Mutating a nanobody against a bacterial VOC domain protein

A phenylalanine on a helix of the target, a bacterial VOC domain-containing protein, lay at the centre of the binding site, where all three loops of the starting nanobody met. Both the structures and the verdicts on binding here came from computation, and none was measured.

The target sequence: MKITSIDHVQLAMPSGRELDAEFFYSEVLGMSVVPKPEALQRRGGRWFKSGTAQIHLGVDSGFTAVKKAHPGIVVEGFDELVERLKSFNINFVLDDEIPQLRRMYVEDPFGNRIEIIDQRSLSDLPY

The starting nanobody: QVQLVESGGGLVQPGRSLRLSCAASGYNFNNNPRAWYRQAPGKQRELVASILSSGRTEYADSVKGRFTISRDNGKNTVYLQMNSLKPEDTAVYYCNVGYLNYWGQGTQVTVSS

Here is the predicted structure of the unmutated complex.
């Protein structure tokens, strides 16, 4: 048997803030909102997709953001995304602890930590 | 320094209308979502309406069809048109740049006979 890919990552969000999720994942990150199956629509939340990458925001009534656990997503046009974050006045932290790997950390509107990796820097790793 | 200032609140009879304004200064928020929240005495603050830079809007179920959020990016201002006001709409109304967690001081709306 063989694991072939990650289908999605689920993150938690508070109820009633779906438009804040759309702002960050769609307007800022450029992901598309995708419809949830009808059976799940009452739960709230939003699903987002870009290429094969998929992030699901699910409502959690006792929500508290978890800082240590976070998704890492790979982006083409990393510098363009940096300029978008600046234009939206969104804070981010560039990380240089791994030489050759270019990445940053950003928080979504709910405090979820998102690691963003420059696709170009993956080919520069010494392995 | 970022500042958000609400205006347009007051005392009105049920069934009447009010228009709230929220002027922002110290930064241009044209690319950011804008929102109105309200808080009645003894209750939690609740989202009333929000609007994205794209013009997409969302409303609390209790105000759909009665309230309209809009924005004027040339004035860095967001509005809330409140029609068919009811006593349960009585609250302090706050404007907000939600993701950035900037809040105004609030404006009182009182709907009573």
């Amino acid at each position: 048997m063989k694991i072939t890919s990650i289908d999605h990552v689920q993150l938690a969000m508070p109820s009633g803030r779906e438009l804040d999720a759309e702002f960050f994942y769609s307007e800022v990150l450029g992901m598309s909102v995708v419809p949830k199956p009808e059976a799940l629509q009452r739960r709230g939340g939003r699903w987002f997709k870009s290429g094969t990458a998929q992030i699901h925001l699910g409502v959690d009534s006792g929500f508290t953001a978890v800082k240590k656990a976070h998704p890492g997503i790979v982006v083409e046009g990393f510098d363009e995304l940096v300029e978008r974050l600046k234009s939206f006045n969104i804070n981010f932290v560039l990380d240089d602890e791994i030489p050759q790997l270019r990445r940053m950390y950003v928080e979504d509107p709910f405090g979820n930590r998102i690691e963003i990796i420059d696709q170009r820097s993956l080919s520069d790793l010494p392995y | 320094q970022v500042q958000l200032v609400e205006s347009g609140g007051g005392l009105v009879q049920p069934g009447r209308s009010l228009r709230l304004s929220c002027a922002a200064s110290g930064y241009n928020f044209n690319n950011n979502p804008r929102a109105w929240y309200r808080q009645a005495p003894g209750k939690q603050r609740e989202l009333v309406a929000s609007i994205l830079s794209s013009g997409r809007t969302e409303y609390a179920d209790s105000v759909k069809g009665r309230f309209t959020i809009s924005r004027d990016n040339g004035k860095n201002t967001v509005y809330l048109q409140m029609n068919s006001l009811k006593p349960e709409d009585t609250a302090v109304y706050y404007c907000n740049v939600g993701y950035l967690n900037y809040w105004g001081q609030g404006t009182q709306v009182t709907v009573s006979s």

Residues are numbered sequentially along each chain, not by an antibody scheme. The central phenylalanine was the target's Phe23, and every mutation was in the binder. Each candidate was built from and compared with the reference, the best design up to that point.

Asn31→Tyr, in CDR1, was predicted to impair binding. The asparagine had rested against the target's Phe88. Although two aromatic rings can stack well, the tyrosine candidate had no reliable pose, which suggested that the larger side chain was hard to accommodate.

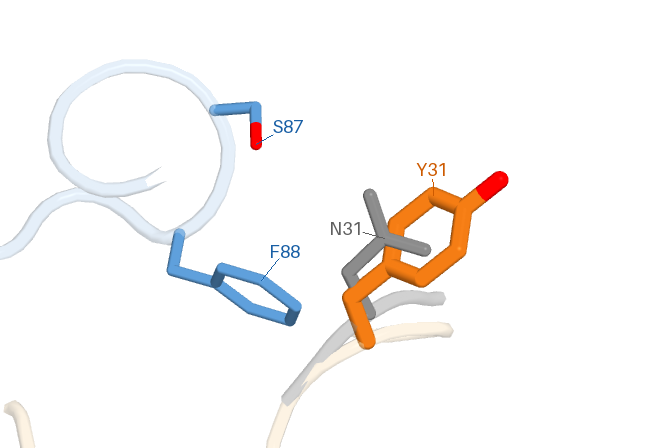
Asn31→Tyr near Ser87 and Phe88, with the old side chain in gray, the new one in orange and target residues in blue. The close-ups each come from a single predicted structure, whose polar contacts are dashed; the description keeps to bonds found in a majority of the models.

With Glu58→Tyr, in CDR2, predicted affinity fell. The glutamate had packed on the target's Leu19 and formed a salt bridge with Arg46, while lying close to the like charge of Glu18. Tyrosine removed both charge interactions and added bulk, but the complex was too uncertain to show which mattered.

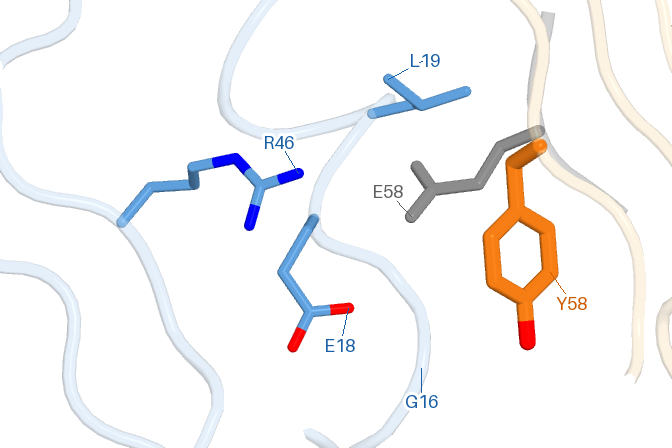
Glu58→Tyr beside the target's Glu18, Leu19 and Arg46.

Leu52→Tyr, also in CDR2, lowered predicted affinity. Leucine had made a hydrophobic contact with the target's Leu19 and Phe23. A longer, rigid ring with a polar tip may have fitted that surface poorly, though no dependable pose emerged to confirm it.

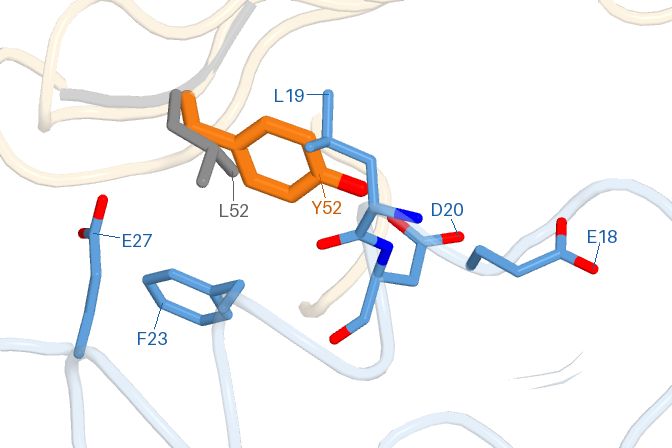
Leu52→Tyr, laid onto the reference pose, with the target's Leu19, Asp20 and Phe23.

Glu58→Gln was predicted to improve binding. Glutamine gave up the salt bridge to the target's Arg46 but kept the packing on Leu19, and it hydrogen-bonded to the Glu18 side chain and the backbone of Glu18 and Leu19. An amide has about the reach of a carboxylate and can also donate hydrogen bonds, so it probably turned a repulsive neighbour into a partner. This candidate became the reference.

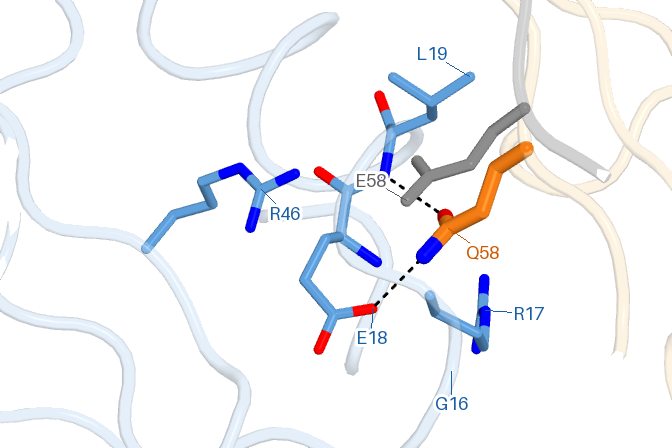
Glu58→Gln among the target's Glu18, Leu19 and Arg46.

Tyr27→Trp, in CDR1, left predicted affinity about the same. Either ring lay against the target's Asn89, which also gained a hydrogen bond from the binder's Tyr102. The extra aromatic surface brought no evident benefit, and the reference kept its tyrosine.

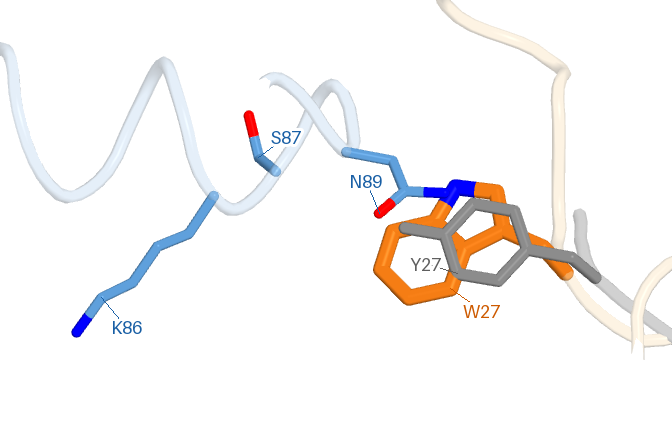
Tyr27→Trp next to the target's Ser87 and Asn89.

Predicted affinity fell sharply with Arg56→Asn, in CDR2. Arginine had packed on the target's Leu19 and paired with Glu22, despite the nearby positive charge of Arg46. The candidate adopted a different pose, with the asparagine against the target's Val93. Losing the salt bridge plausibly removed an anchor for the original orientation.

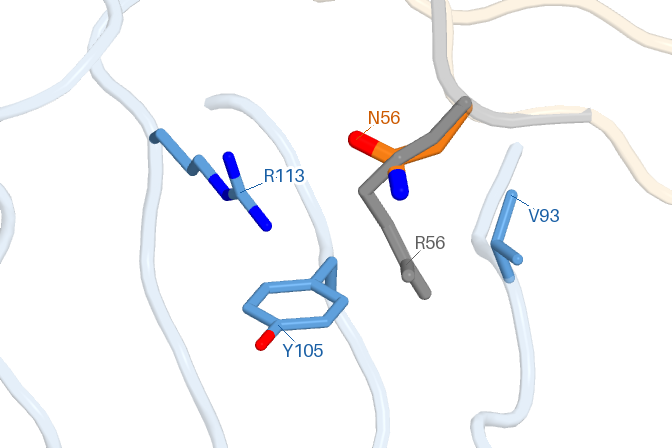
Arg56→Asn, with the old binder laid onto the new pose, near the target's Val93, Tyr105 and Arg113.

Leu100→Pro, in CDR3, was predicted to impair binding. Proline still touched the target's Asn89, and new hydrogen bonds appeared from the binder's Tyr27 and Gln58 to the backbone of the target's Ser87 and Gly16, respectively. The contacts did not explain the loss, though proline may have constrained the loop unfavourably.

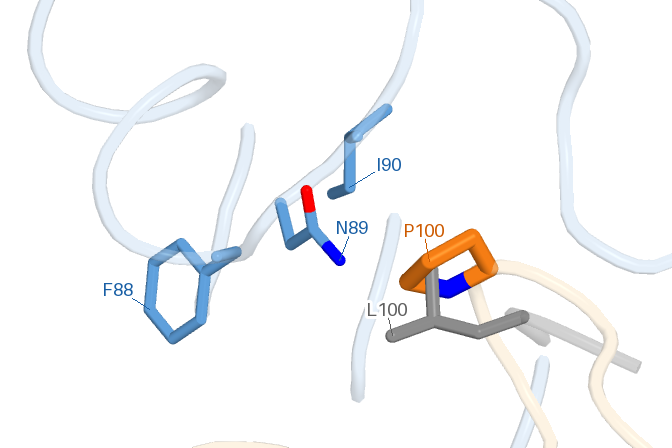
Leu100→Pro alongside the target's Phe88, Asn89 and Ile90.

With Pro33→Leu, in CDR1, predicted affinity rose. Proline had touched only the target's Phe23, whereas leucine also reached Leu19 and Asp20. Elsewhere, the binder's Tyr27 gained a hydrogen bond to the backbone of the target's Ser87, and its Asn32 lost one to the backbone of Phe88. Fuller coverage of the helix was a likely source of the gain. This candidate, carrying Leu33 and Gln58, became the reference.

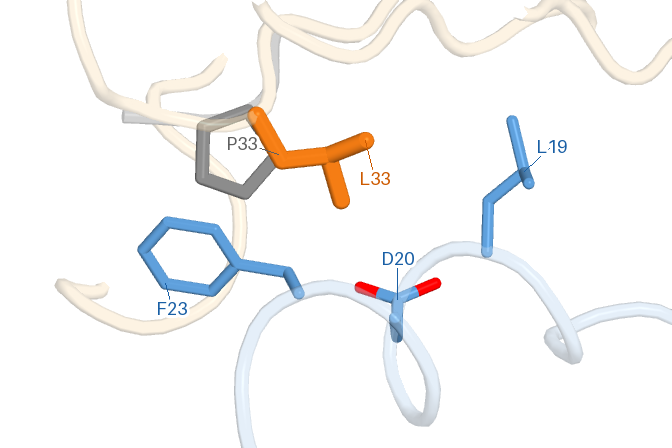
Pro33→Leu facing the target's Leu19, Asp20 and Phe23.

Tyr99→Asp, in CDR3, was predicted to impair binding severely. Tyrosine had nestled among the target's Phe23, Phe24, Ile90, Glu107, Asp108 and Pro109, and hydrogen-bonded to the Glu107 backbone. The aspartate candidate could not be placed with confidence. A short, charged side chain would presumably leave this pocket unfilled and face its acidic residues.

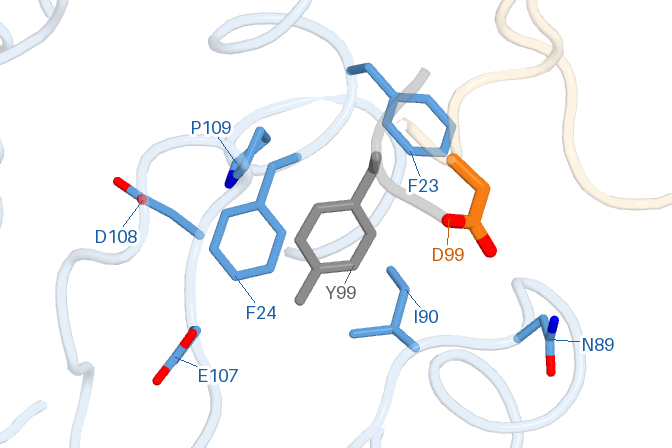
Tyr99→Asp amid the target's Phe23, Phe24, Ile90, Glu107, Asp108 and Pro109.

Gln58→Glu, which restored the starting residue, caused a large fall in predicted affinity. Glutamate regained the salt bridge with the target's Arg46 and kept both contacts with Leu19, but like-charge proximity replaced the hydrogen bonds to Glu18. The binder's Asn32 also recovered its backbone hydrogen bond, and Tyr27 lost its own. The salt bridge apparently did not make up for placing an acid beside Glu18.

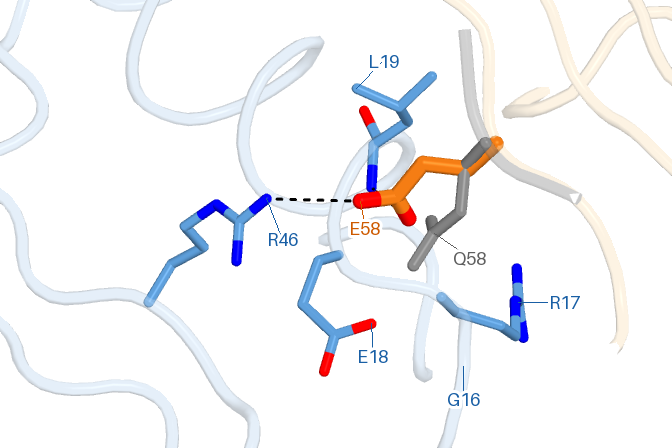
Gln58→Glu with the target's Glu18, Leu19 and Arg46.

Ser54→Lys, in CDR2, made no appreciable difference to predicted binding. Serine had only grazed the target's Glu27, and lysine found no lasting partner despite its opposite charge. The reference kept Ser54.

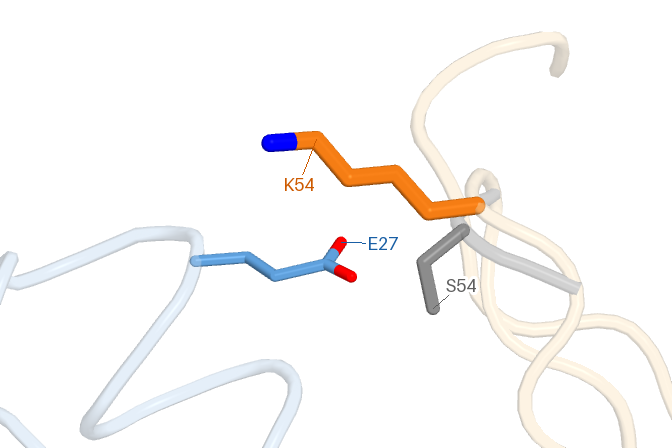
Ser54→Lys near the target's Glu27.

Ser53→Lys, in the same loop, was predicted to improve binding. Serine had hydrogen-bonded to the target's Glu27, whereas lysine only brushed it, and the binder's Leu100 lost a contact with the target's Ile90. These contacts did not account for the gain. Longer-range attraction to the acidic helix was possible, but remained a guess. Lys53 joined Leu33 and Gln58 in the new reference.

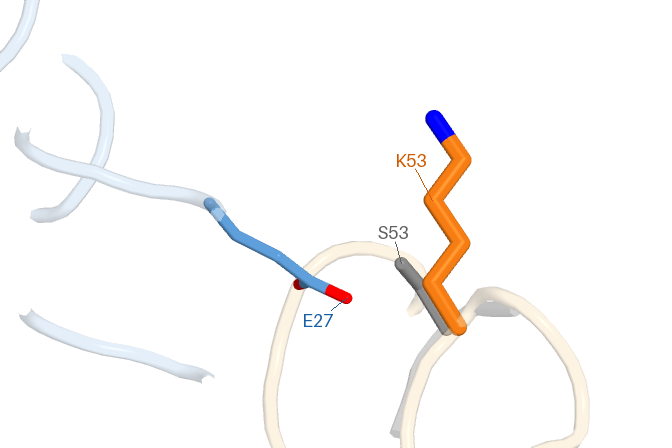
Ser53→Lys near the target's Glu27.

Predicted affinity dropped steeply with Asn31→Trp. The asparagine's contact with the target's Phe88 disappeared, and tryptophan made no consistent contact in its place. Together with the earlier tyrosine, this suggested that large rings did not suit the position.

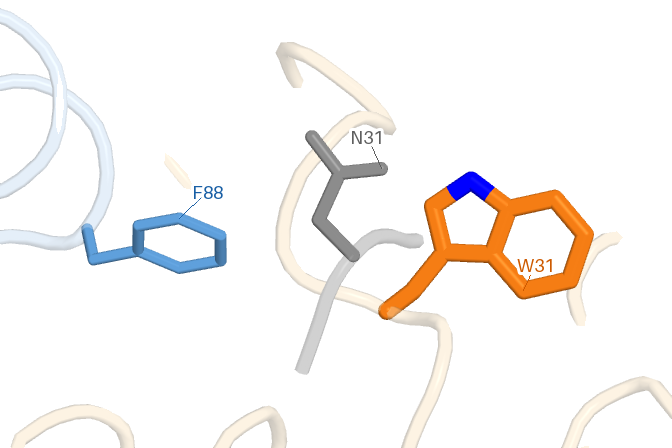
Asn31→Trp by the target's Phe88.

Gln58→Val was predicted to impair binding greatly, and gave no trustworthy pose. Valine is short and nonpolar, so its side chain could not reproduce glutamine's hydrogen bonds to the target's Glu18 and Leu19. Since glutamate and tyrosine had also fared poorly, the position seemed to need an uncharged polar group at the right distance.

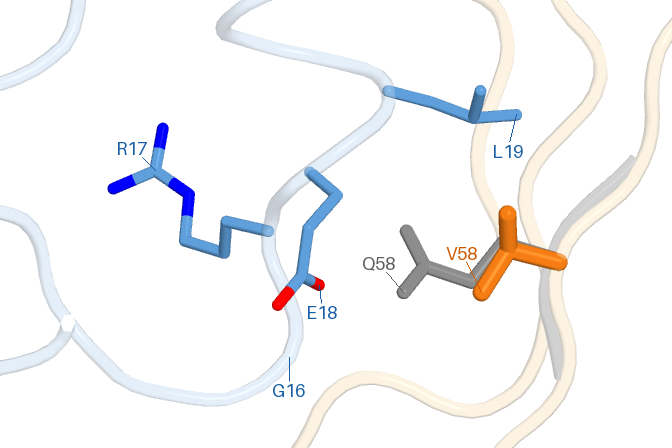
Gln58→Val, laid onto the reference pose, with the target's Arg17, Glu18 and Leu19.

With Arg56→Tyr, predicted affinity fell a long way, and the binder's placement became uncertain. Tyrosine offered length but no charge to pair with the target's Glu22. Both a small and a large neutral replacement had now done badly, pointing to the salt bridge as arginine's likely contribution.

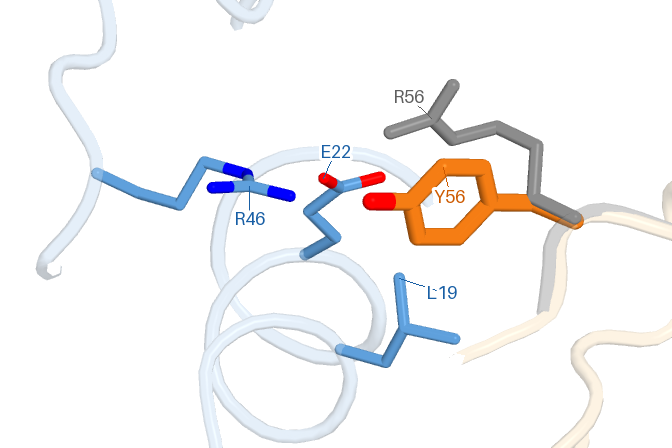
Arg56→Tyr, laid onto the reference pose, with the target's Leu19, Glu22 and Arg46.

Leu100→Ile left predicted binding essentially unchanged. Both isomers packed against the target's Asn89, so the position of the branch seemed to matter little. The reference retained leucine.

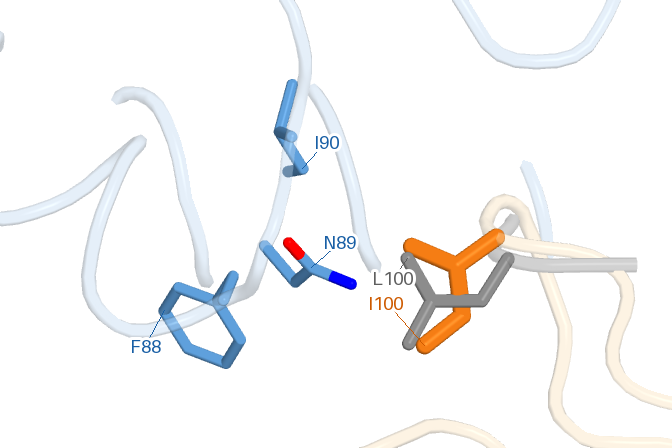
Leu100→Ile against the target's Phe88, Asn89 and Ile90.

The best design overall carried Pro33→Leu, Ser53→Lys and Glu58→Gln. Its interface was modelled with confidence, and it was predicted to bind far better than the starting nanobody.

Its sequence: QVQLVESGGGLVQPGRSLRLSCAASGYNFNNNLRAWYRQAPGKQRELVASILKSGRTQYADSVKGRFTISRDNGKNTVYLQMNSLKPEDTAVYYCNVGYLNYWGQGTQVTVSS

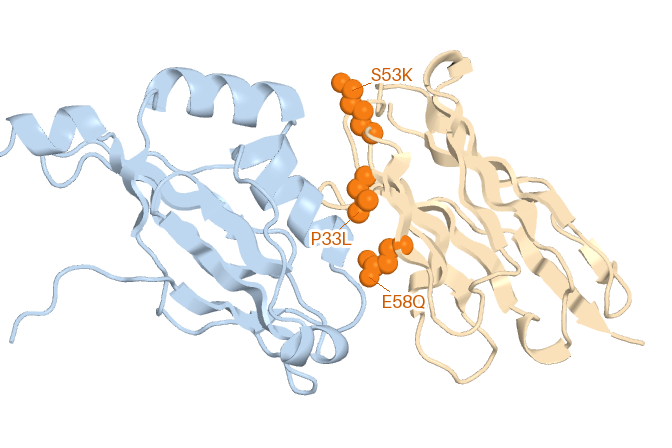
The final complex, with the target in pale blue, the binder in pale orange and the side chains that differ from the start as orange spheres.

The predictions favoured a binder that covered the target's Leu19 and Phe23 with leucines at positions 33 and 52, and filled the pocket between Phe23, Phe24, Ile90 and Pro109 with Tyr99. Around that core, they favoured Arg56 paired with the target's Glu22 and a neutral amide, Gln58, hydrogen-bonded to Glu18 and the neighbouring backbone. Lysine was preferred to serine at binder position 53, for unclear reasons, while the modestly sized Asn31 suited the target's Phe88. There was latitude at binder positions 27 (tyrosine or tryptophan), 54 (serine or lysine) and 100 (leucine or isoleucine). The changes to avoid, on these predictions, were large rings at 31, 52 and 58, an acid at 58 or 99, valine at 58, a neutral residue at 56, and proline at 100.